# A nanobody against an Asgard GRAM domain protein

The target, a GRAM domain-containing protein from the Asgard group: MFKKKSKIILEKFPEEDIIKKQVGANCFGQESKGLRQIRGNGVLILTDEELFFEYWVPEREIHIPIKSINAIEKTKWHLKKTKGRPLLKVNYFNDEGEEDSIAWWVNDVQEWVNVLERKILSS

The starting nanobody: QVQLQESGGGLVQAGGSLRLSCAASGTTDFIQKMGWYRQAPGKERELVAGIDKDGGLKYADSVKSRFTISRDNAKNTVYLQMNSLKPEDTAVYYCAAIVLRGSLRRYWGQGTQVTVSS

Folding the sequences together gives this model.
């Protein structure tokens, strides 16, 4: 259990700025070719400005500006891995200006899709 | 599924005007928003102006009152009228469309260069 770590992560954002959150989101990784790609559990947070994820271990932050997102999908596979359930997949331009994608297992994939789509459409 | 074709870019003197056009083709019935973005060398791509399917408008503060976005629904075309152009408006201008058909996807045009000389 990572309750203390998750509290610290959530406290990086004012509570009123958090549109949706999931503690224990499982990140399947970024498609981009990094030597330090890390897969694991952490906290997924949506604000008006970004979709944010931080791993519990190691403490690595992933920031995806809403304006950088090109597609929201449900998929069963990401980076040749699956849980046999739909994953939340986001296609975006990364910090280097390249097309990239990332996916998570989350408890309520359709709700995440709906909220993200509303945020992108309202931006 | 949606293709966007920009036109109307070019070289213009400061204080001048240009009109950009973006024609959408393909499965255009599900377009929710269209708009213009721009990217100057060494800078991030930024929203310039947008128009949603209900006619809602949005402008960057830096272009407000100088630029006007409009749409011709019969032609699936959006326009950007750019007046009182400044050298800092120099950029590649991209048309974008947000489509929602089962899932959300943003499509981009190839871009058109606008160069404003002093």
């Amino acid at each position: 259990m990572f309750k203390k770590k998750s509290k610290i992560i959530l406290e990086k954002f004012p509570e009123e700025d958090i549109i949706k959150k999931q503690v224990g989101a499982n990140c399947f990784g970024q498609e981009s070719k990094g030597l330090r790609q890390i897969r694991g559990n952490g906290v997924l947070i949506l604000t008006d400005e970004e979709l944010f994820f931080e791993y519990w271990v190691p403490e690595r932050e992933i920031h995806i500006p809403i304006k950088s997102i090109n597609a929201i999908e449900k998929t069963k596979w990401h980076l040749k891995k699956t849980k046999g359930r739909p994953l939340l997949k986001v296609n975006y331009f990364n910090d280097e200006g390249e097309e990239d994608s990332i996916a998570w297992w989350v408890n309520d994939v359709q709700e995440w899709v709906n909220v993200l789509e509303r945020k992108i459409l309202s931006s | 599924q949606v293709q966007l074709q920009e036109s109307g870019g070019g070289l213009v003197q400061a204080g001048g005007s240009l009109r950009l056009s973006c024609a959408a083709s393909g499965t255009t019935d599900f377009i929710q928003k269209m708009g213009w973005y721009r990217q100057a060398p060494g800078k991030e791509r930024e929203l310039v102006a947008g128009i949603d399917k209900d006619g809602g408008l949005k402008y960057a503060d830096s272009v407000k009152s100088r630029f006007t976005i409009s749409r011709d629904n019969a032609k699936n075309t959006v326009y950007l009228q750019m007046n009182s152009l400044k050298p800092e408006d120099t950029a590649v201008y991209y048309c974008a469309a947000i489509v929602l058909r089962g899932s959300l996807r943003r499509y981009w045009g190839q871009g058109t260069q606008v160069t404003v000389s002093s």

The site on the target combines a strand, N70 to E73, with a helix carrying E117, I120 and L121, just before the sequence shown ends at S122 and S123. Numbering runs sequentially along each chain. Every structure and binding outcome here is a computed prediction, and none comes from an experiment.

The nanobody's CDR3 lies along the strand, where L104 and R106 make backbone hydrogen bonds with target I72 and N70, and R105 forms a salt bridge with target E73. From CDR1, Q32 and K33 rest against target L121. In the framework, E44 pairs with target K67, while W108 touches target N70 and F93. Each mutant is compared with the template, the best design so far.

## The CDR loops and the target's tail

Does K33→R tend to improve or spoil binding? It is predicted to spoil it. Lysine hydrogen-bonds to the backbone of target L121 and S123 and also lies against L121. Arginine keeps both bonds but gives up the nonpolar contact, which may be the cost in this template.

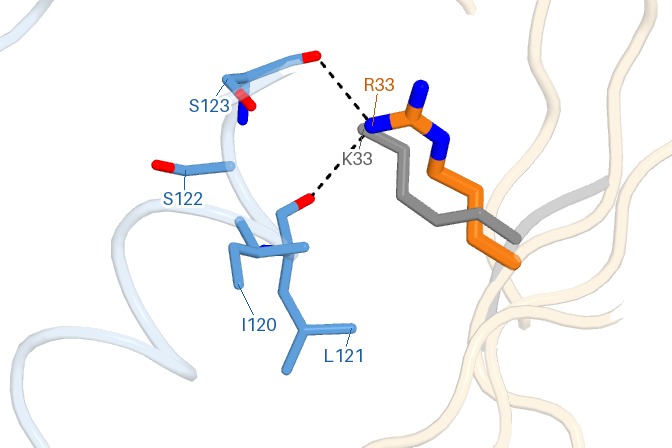
K33→R beside target I120 to S123, with the old side chain gray, the new one orange and the target's residues blue. In every panel, a dashed line is a polar contact in that particular model; some don't hold up in repeat predictions, and the text doesn't count them.

Does pairing K33→R with K58→N improve binding? No, the prediction is again worse. R33 now bonds only to target L121. In CDR2, K58 grazes target S123, and the shorter, neutral asparagine grazes S122 instead. The binder's R106 gains a bond to the backbone of target K67, but the pair still falls short.

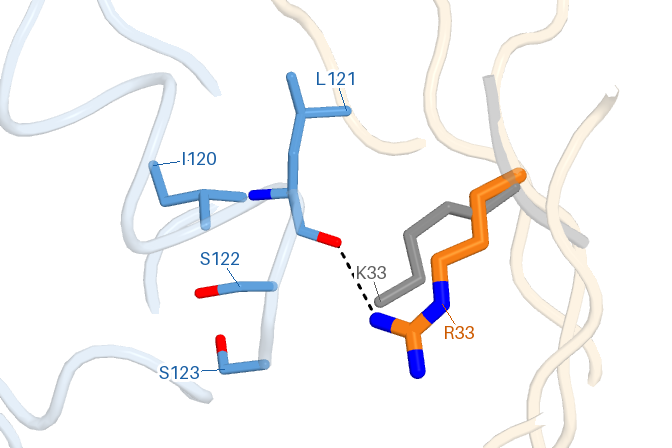
K33→R with target I120, L121, S122 and S123.

What do K58→R and L104→N together do to binding? They severely impair it in the prediction, leaving no reliable pose. K58 is only lightly engaged, whereas L104 nestles against target E117, I120 and L121. Putting a polar amide on that largely greasy surface is the likelier culprit, although the swaps are not separated.

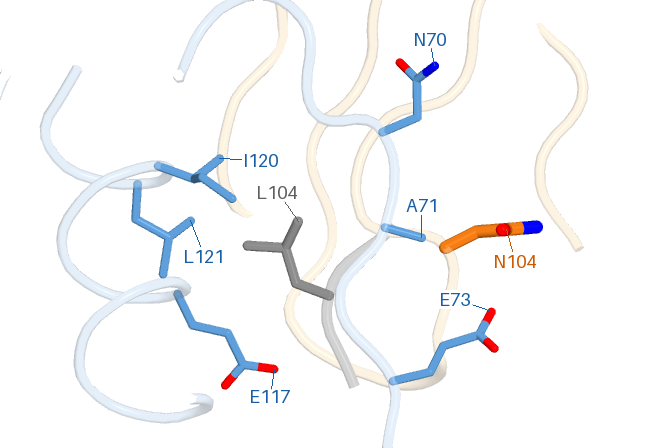
L104→N, laid onto the earlier design's pose, with target N70, A71, E73, E117, I120 and L121.

Is binding enhanced by D52→Y with L57→I? Yes, it is predicted to be. Neither original CDR2 residue holds a lasting contact, and neither does I57, but Y52 hydrogen-bonds to the backbone of target L121. The binder's K58 also finds the backbone of target S122, while Q32 and L104 stop packing against L121.

Tyrosine plausibly helps by carrying a hydrogen-bond donor farther out than aspartate can reach, though I57 may contribute indirectly. This mutant becomes the template.

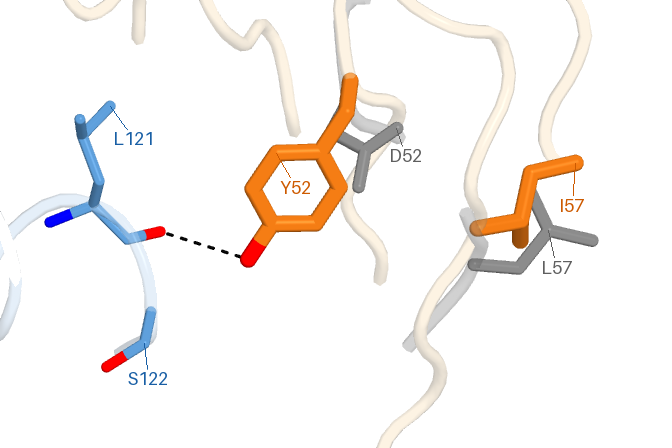
D52→Y and L57→I with target L121 and S122.

Should G56→I be avoided? Not necessarily; its predicted effect is about neutral. Neither glycine nor isoleucine at this CDR2 position keeps in touch with the target, so the added bulk seems to have nothing to work on. The template keeps G56.

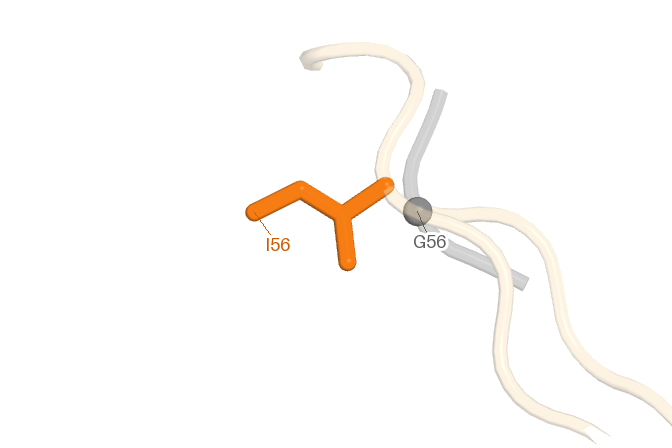
G56→I, with no target residue close enough to be drawn.

## CDR3 between strand and helix

Would I98→M with S103→G tend to help or hurt binding? The pair is expected to hurt it. Methionine covers target I120 and L121 as isoleucine does, and position 103 only skims target I72 and E117 either way. The binder's L104 regains contact with target L121, but R106 loses its bond to the backbone of target I69. Both swaps add flexibility, so a looser CDR3 is one possible explanation.

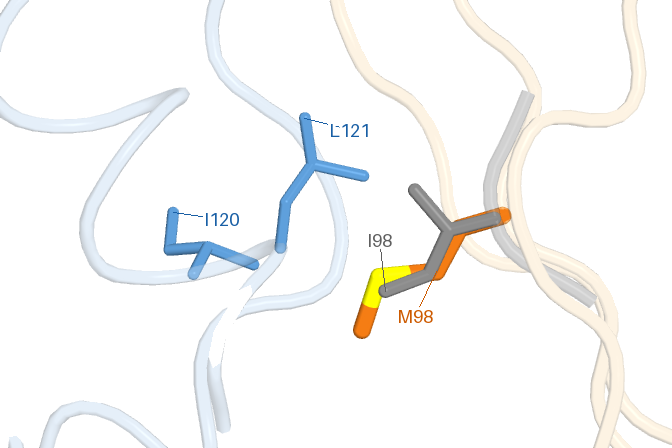
I98→M with target I120 and L121.

Do L104→I and R105→P improve binding? No, predicted binding is far worse, and no dependable pose emerges. Isoleucine branches close to the backbone, changing the shape offered to target E117 and I120. Proline cannot replace arginine's salt bridge with target E73, and it lacks a backbone NH and suits strand pairing poorly. Either swap could do the damage.

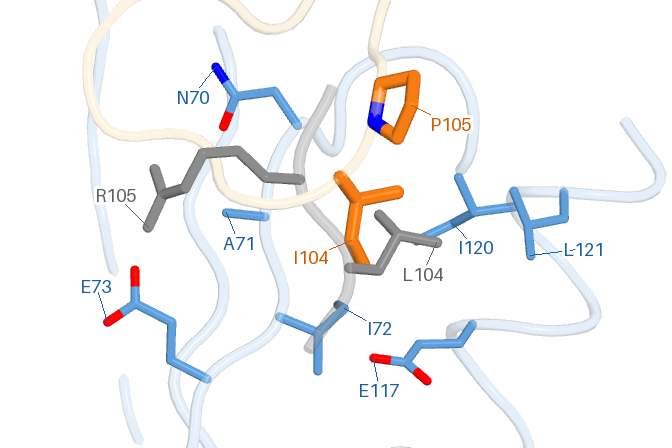
L104→I and R105→P with target N70 to E73, E117, I120 and L121.

What happens to binding with S103→A and L104→F? The modelled binding is badly impaired. Alanine retains only a faint touch on target I72. Phenylalanine preserves the backbone pairing with I72 and presses against target I72, E117 and I120, but the hydrogen bond from its backbone to E117 disappears, as does the bond from binder R106 to target I69. The ring may be pushing the loop out of place, though A103 could share the blame.

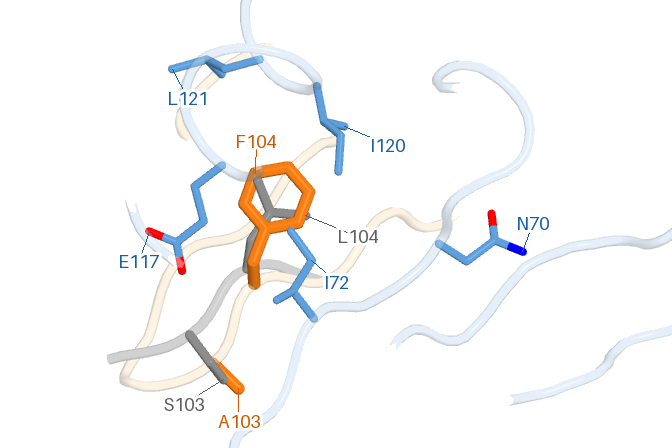
L104→F and S103→A with target N70, I72, E117, I120 and L121.

Does L104→Y on its own enhance binding? No, predicted binding is greatly diminished, and the nanobody cannot be placed with confidence. Here the loss belongs to a single swap. Leucine sits against target E117 and I120 while its backbone bonds to I72 and E117, and that space apparently cannot accommodate a large ring with a polar tip.

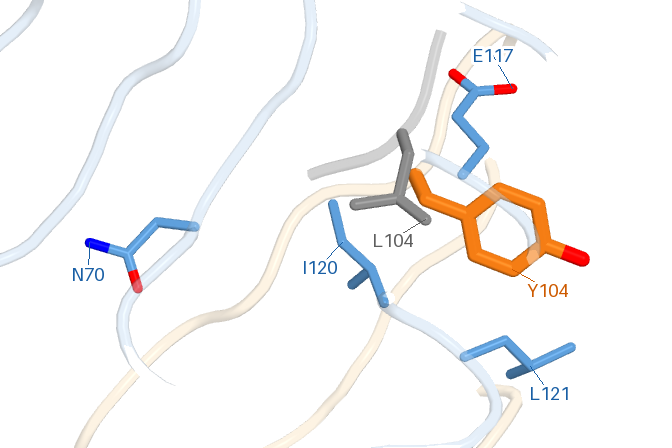
L104→Y with target N70, E117, I120 and L121.

## Position 33 and CDR3 around the helix end

Is K33→M a swap to avoid? Yes, predicted binding drops. In this template lysine hydrogen-bonds to the backbone of target L121, while methionine makes no lasting contact. The two are similar in length, so the missing charged donor probably matters: the end of a helix exposes carbonyl oxygens that welcome one.

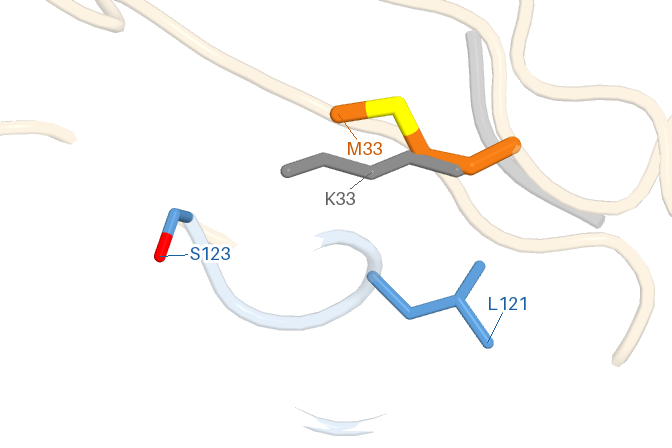
K33→M with target L121 and S123.

Do I98→L and L104→V tend to improve or spoil binding? They are predicted to spoil it badly. L98 still covers target I120 and L121. V104 keeps the hydrogen bonds to target I72 and E117 and packs against I72, E117 and I120. The contacts do not explain so large a loss, and neither swap is tested alone.

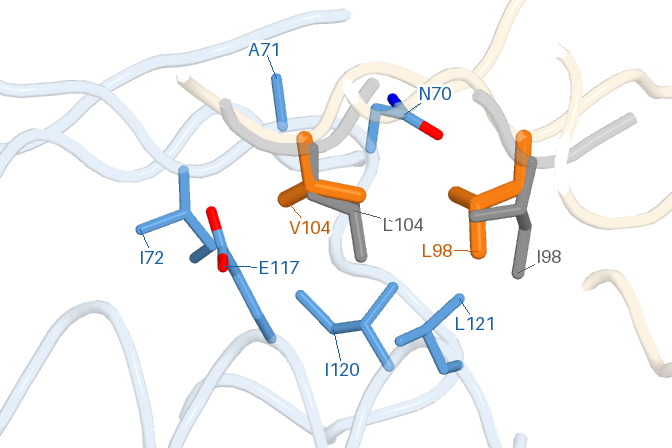
L104→V and I98→L with target N70, A71, I72, E117, I120 and L121.

Does K33→R with G102→D improve binding? Yes, according to the prediction. R33 bonds to the backbone of both target L121 and S123, where lysine reaches only L121. In CDR3, G102 brushes target E117, while D102 has no steady partner. Arginine fared worse in the starting design, so its extra bond is not enough reason to credit it. Both swaps enter the template.

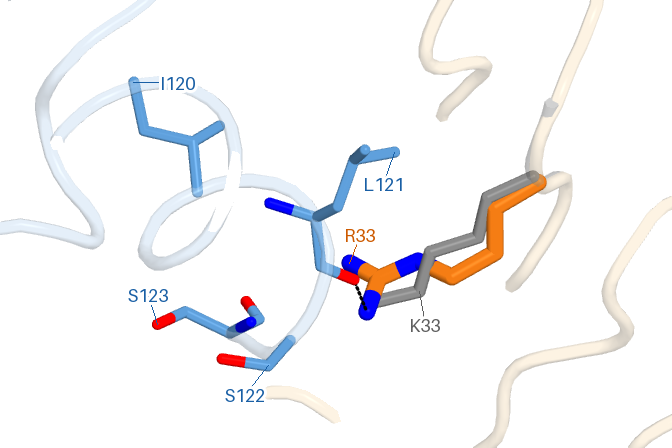
K33→R with target I120, L121, S122 and S123.

What does the reversal R33→K do to binding? It leaves predicted binding about unchanged. Lysine trades the bond to target S123 for packing on L121, and binder W108 loses touch with target F93.

With D102 present, then, either basic residue serves. That points to G102→D as the source of the preceding gain, perhaps through the shape of the loop, since no contact accounts for it. The template keeps R33.

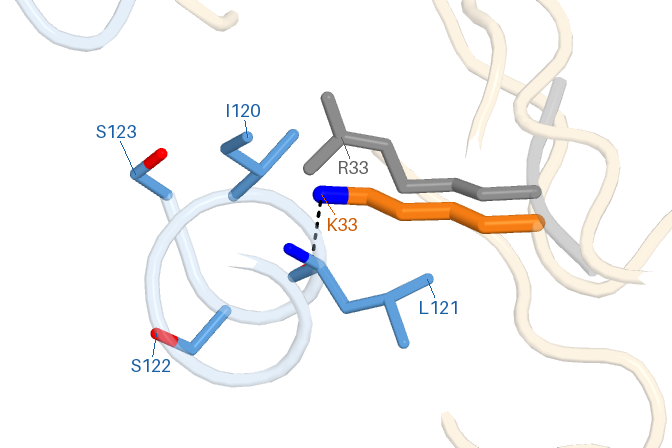
R33→K with target I120, L121, S122 and S123.

Is binding enhanced by R33→W with I98→V? No, it is expected to be much diminished. Tryptophan loses both of arginine's bonds to the target's tail, and the smaller valine holds target L121 but lets go of I120. The binder's R106 also shifts its bond from target I69 to K67. The result at 33 echoes methionine, although V98 may add to the loss.

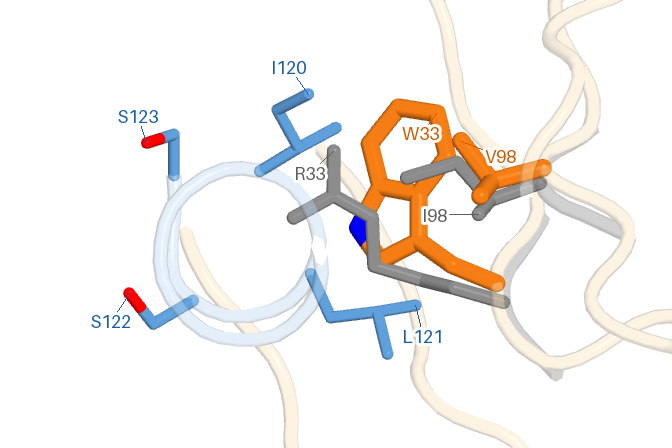
R33→W and I98→V with target I120, L121, S122 and S123.

Should R106→F be avoided? No, it greatly boosts predicted binding. Phenylalanine keeps the backbone pairing and packing with target N70, gives up arginine's bond to the backbone of target I69, and settles against target I120. The binder's S103 gains a hydrogen bond to the backbone of target I72.

There are other losses: binder Y37 no longer bonds to target S123, I98 leaves target I120, and W108 leaves target F93. A rigid, nonpolar ring covering I120 seems to outweigh them, and removing a positive charge near target K67 may also help. This mutant becomes the template.

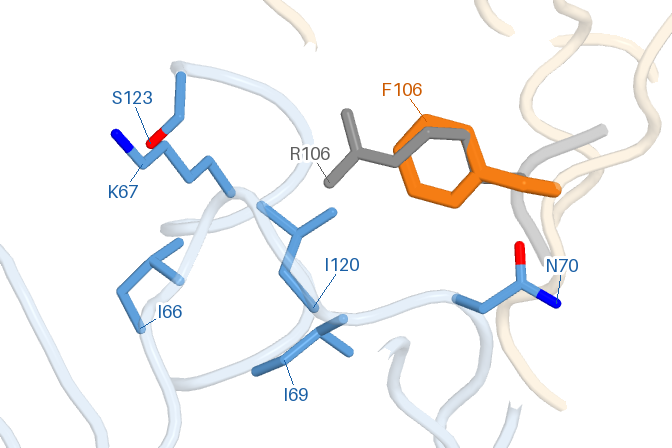
R106→F with target I66, K67, I69, N70, I120 and S123.

## The whole interface

The best design carries K33→R, D52→Y, L57→I, G102→D and R106→F. It is predicted to bind far better than the starting nanobody, with a confidently modelled interface.

Its sequence: QVQLQESGGGLVQAGGSLRLSCAASGTTDFIQRMGWYRQAPGKERELVAGIYKDGGIKYADSVKSRFTISRDNAKNTVYLQMNSLKPEDTAVYYCAAIVLRDSLRFYWGQGTQVTVSS

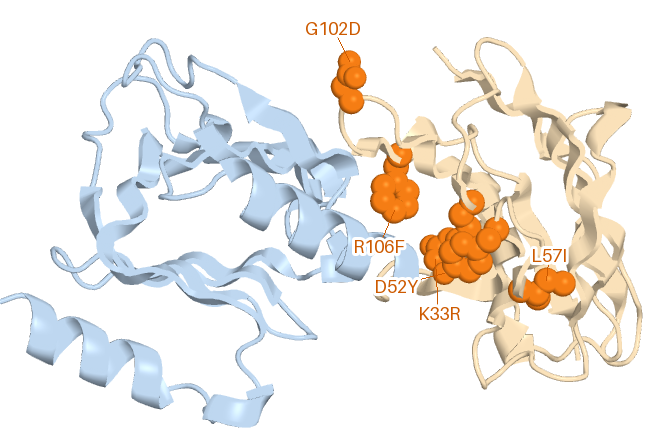
The final complex, with the target pale blue, the binder pale orange and the side chains that differ from the start shown as orange spheres.

What does this target want from a binder? The predictions favor a CDR3 that pairs its backbone with target N70 and I72 while covering the neighboring helix. That means leucine at 104 against target E117 and I120, and phenylalanine at 106 against target N70 and I120. Binder R105 supplies the salt bridge to target E73, and I98 rests on target L121, though neither is varied alone. Aspartate at 102 appears to help indirectly.

At the target's tail, the predictions favor hydrogen-bond donors aimed at the backbone: lysine or arginine at binder position 33, tyrosine at 52 (introduced together with I57) and lysine at 58.

They argue against methionine or tryptophan at 33, and against flexible swaps at 98 and 103 together. Above all, they favor leaving L104 alone, since every mutant that replaces it, whether with a polar, aromatic or beta-branched side chain, is predicted to bind far worse.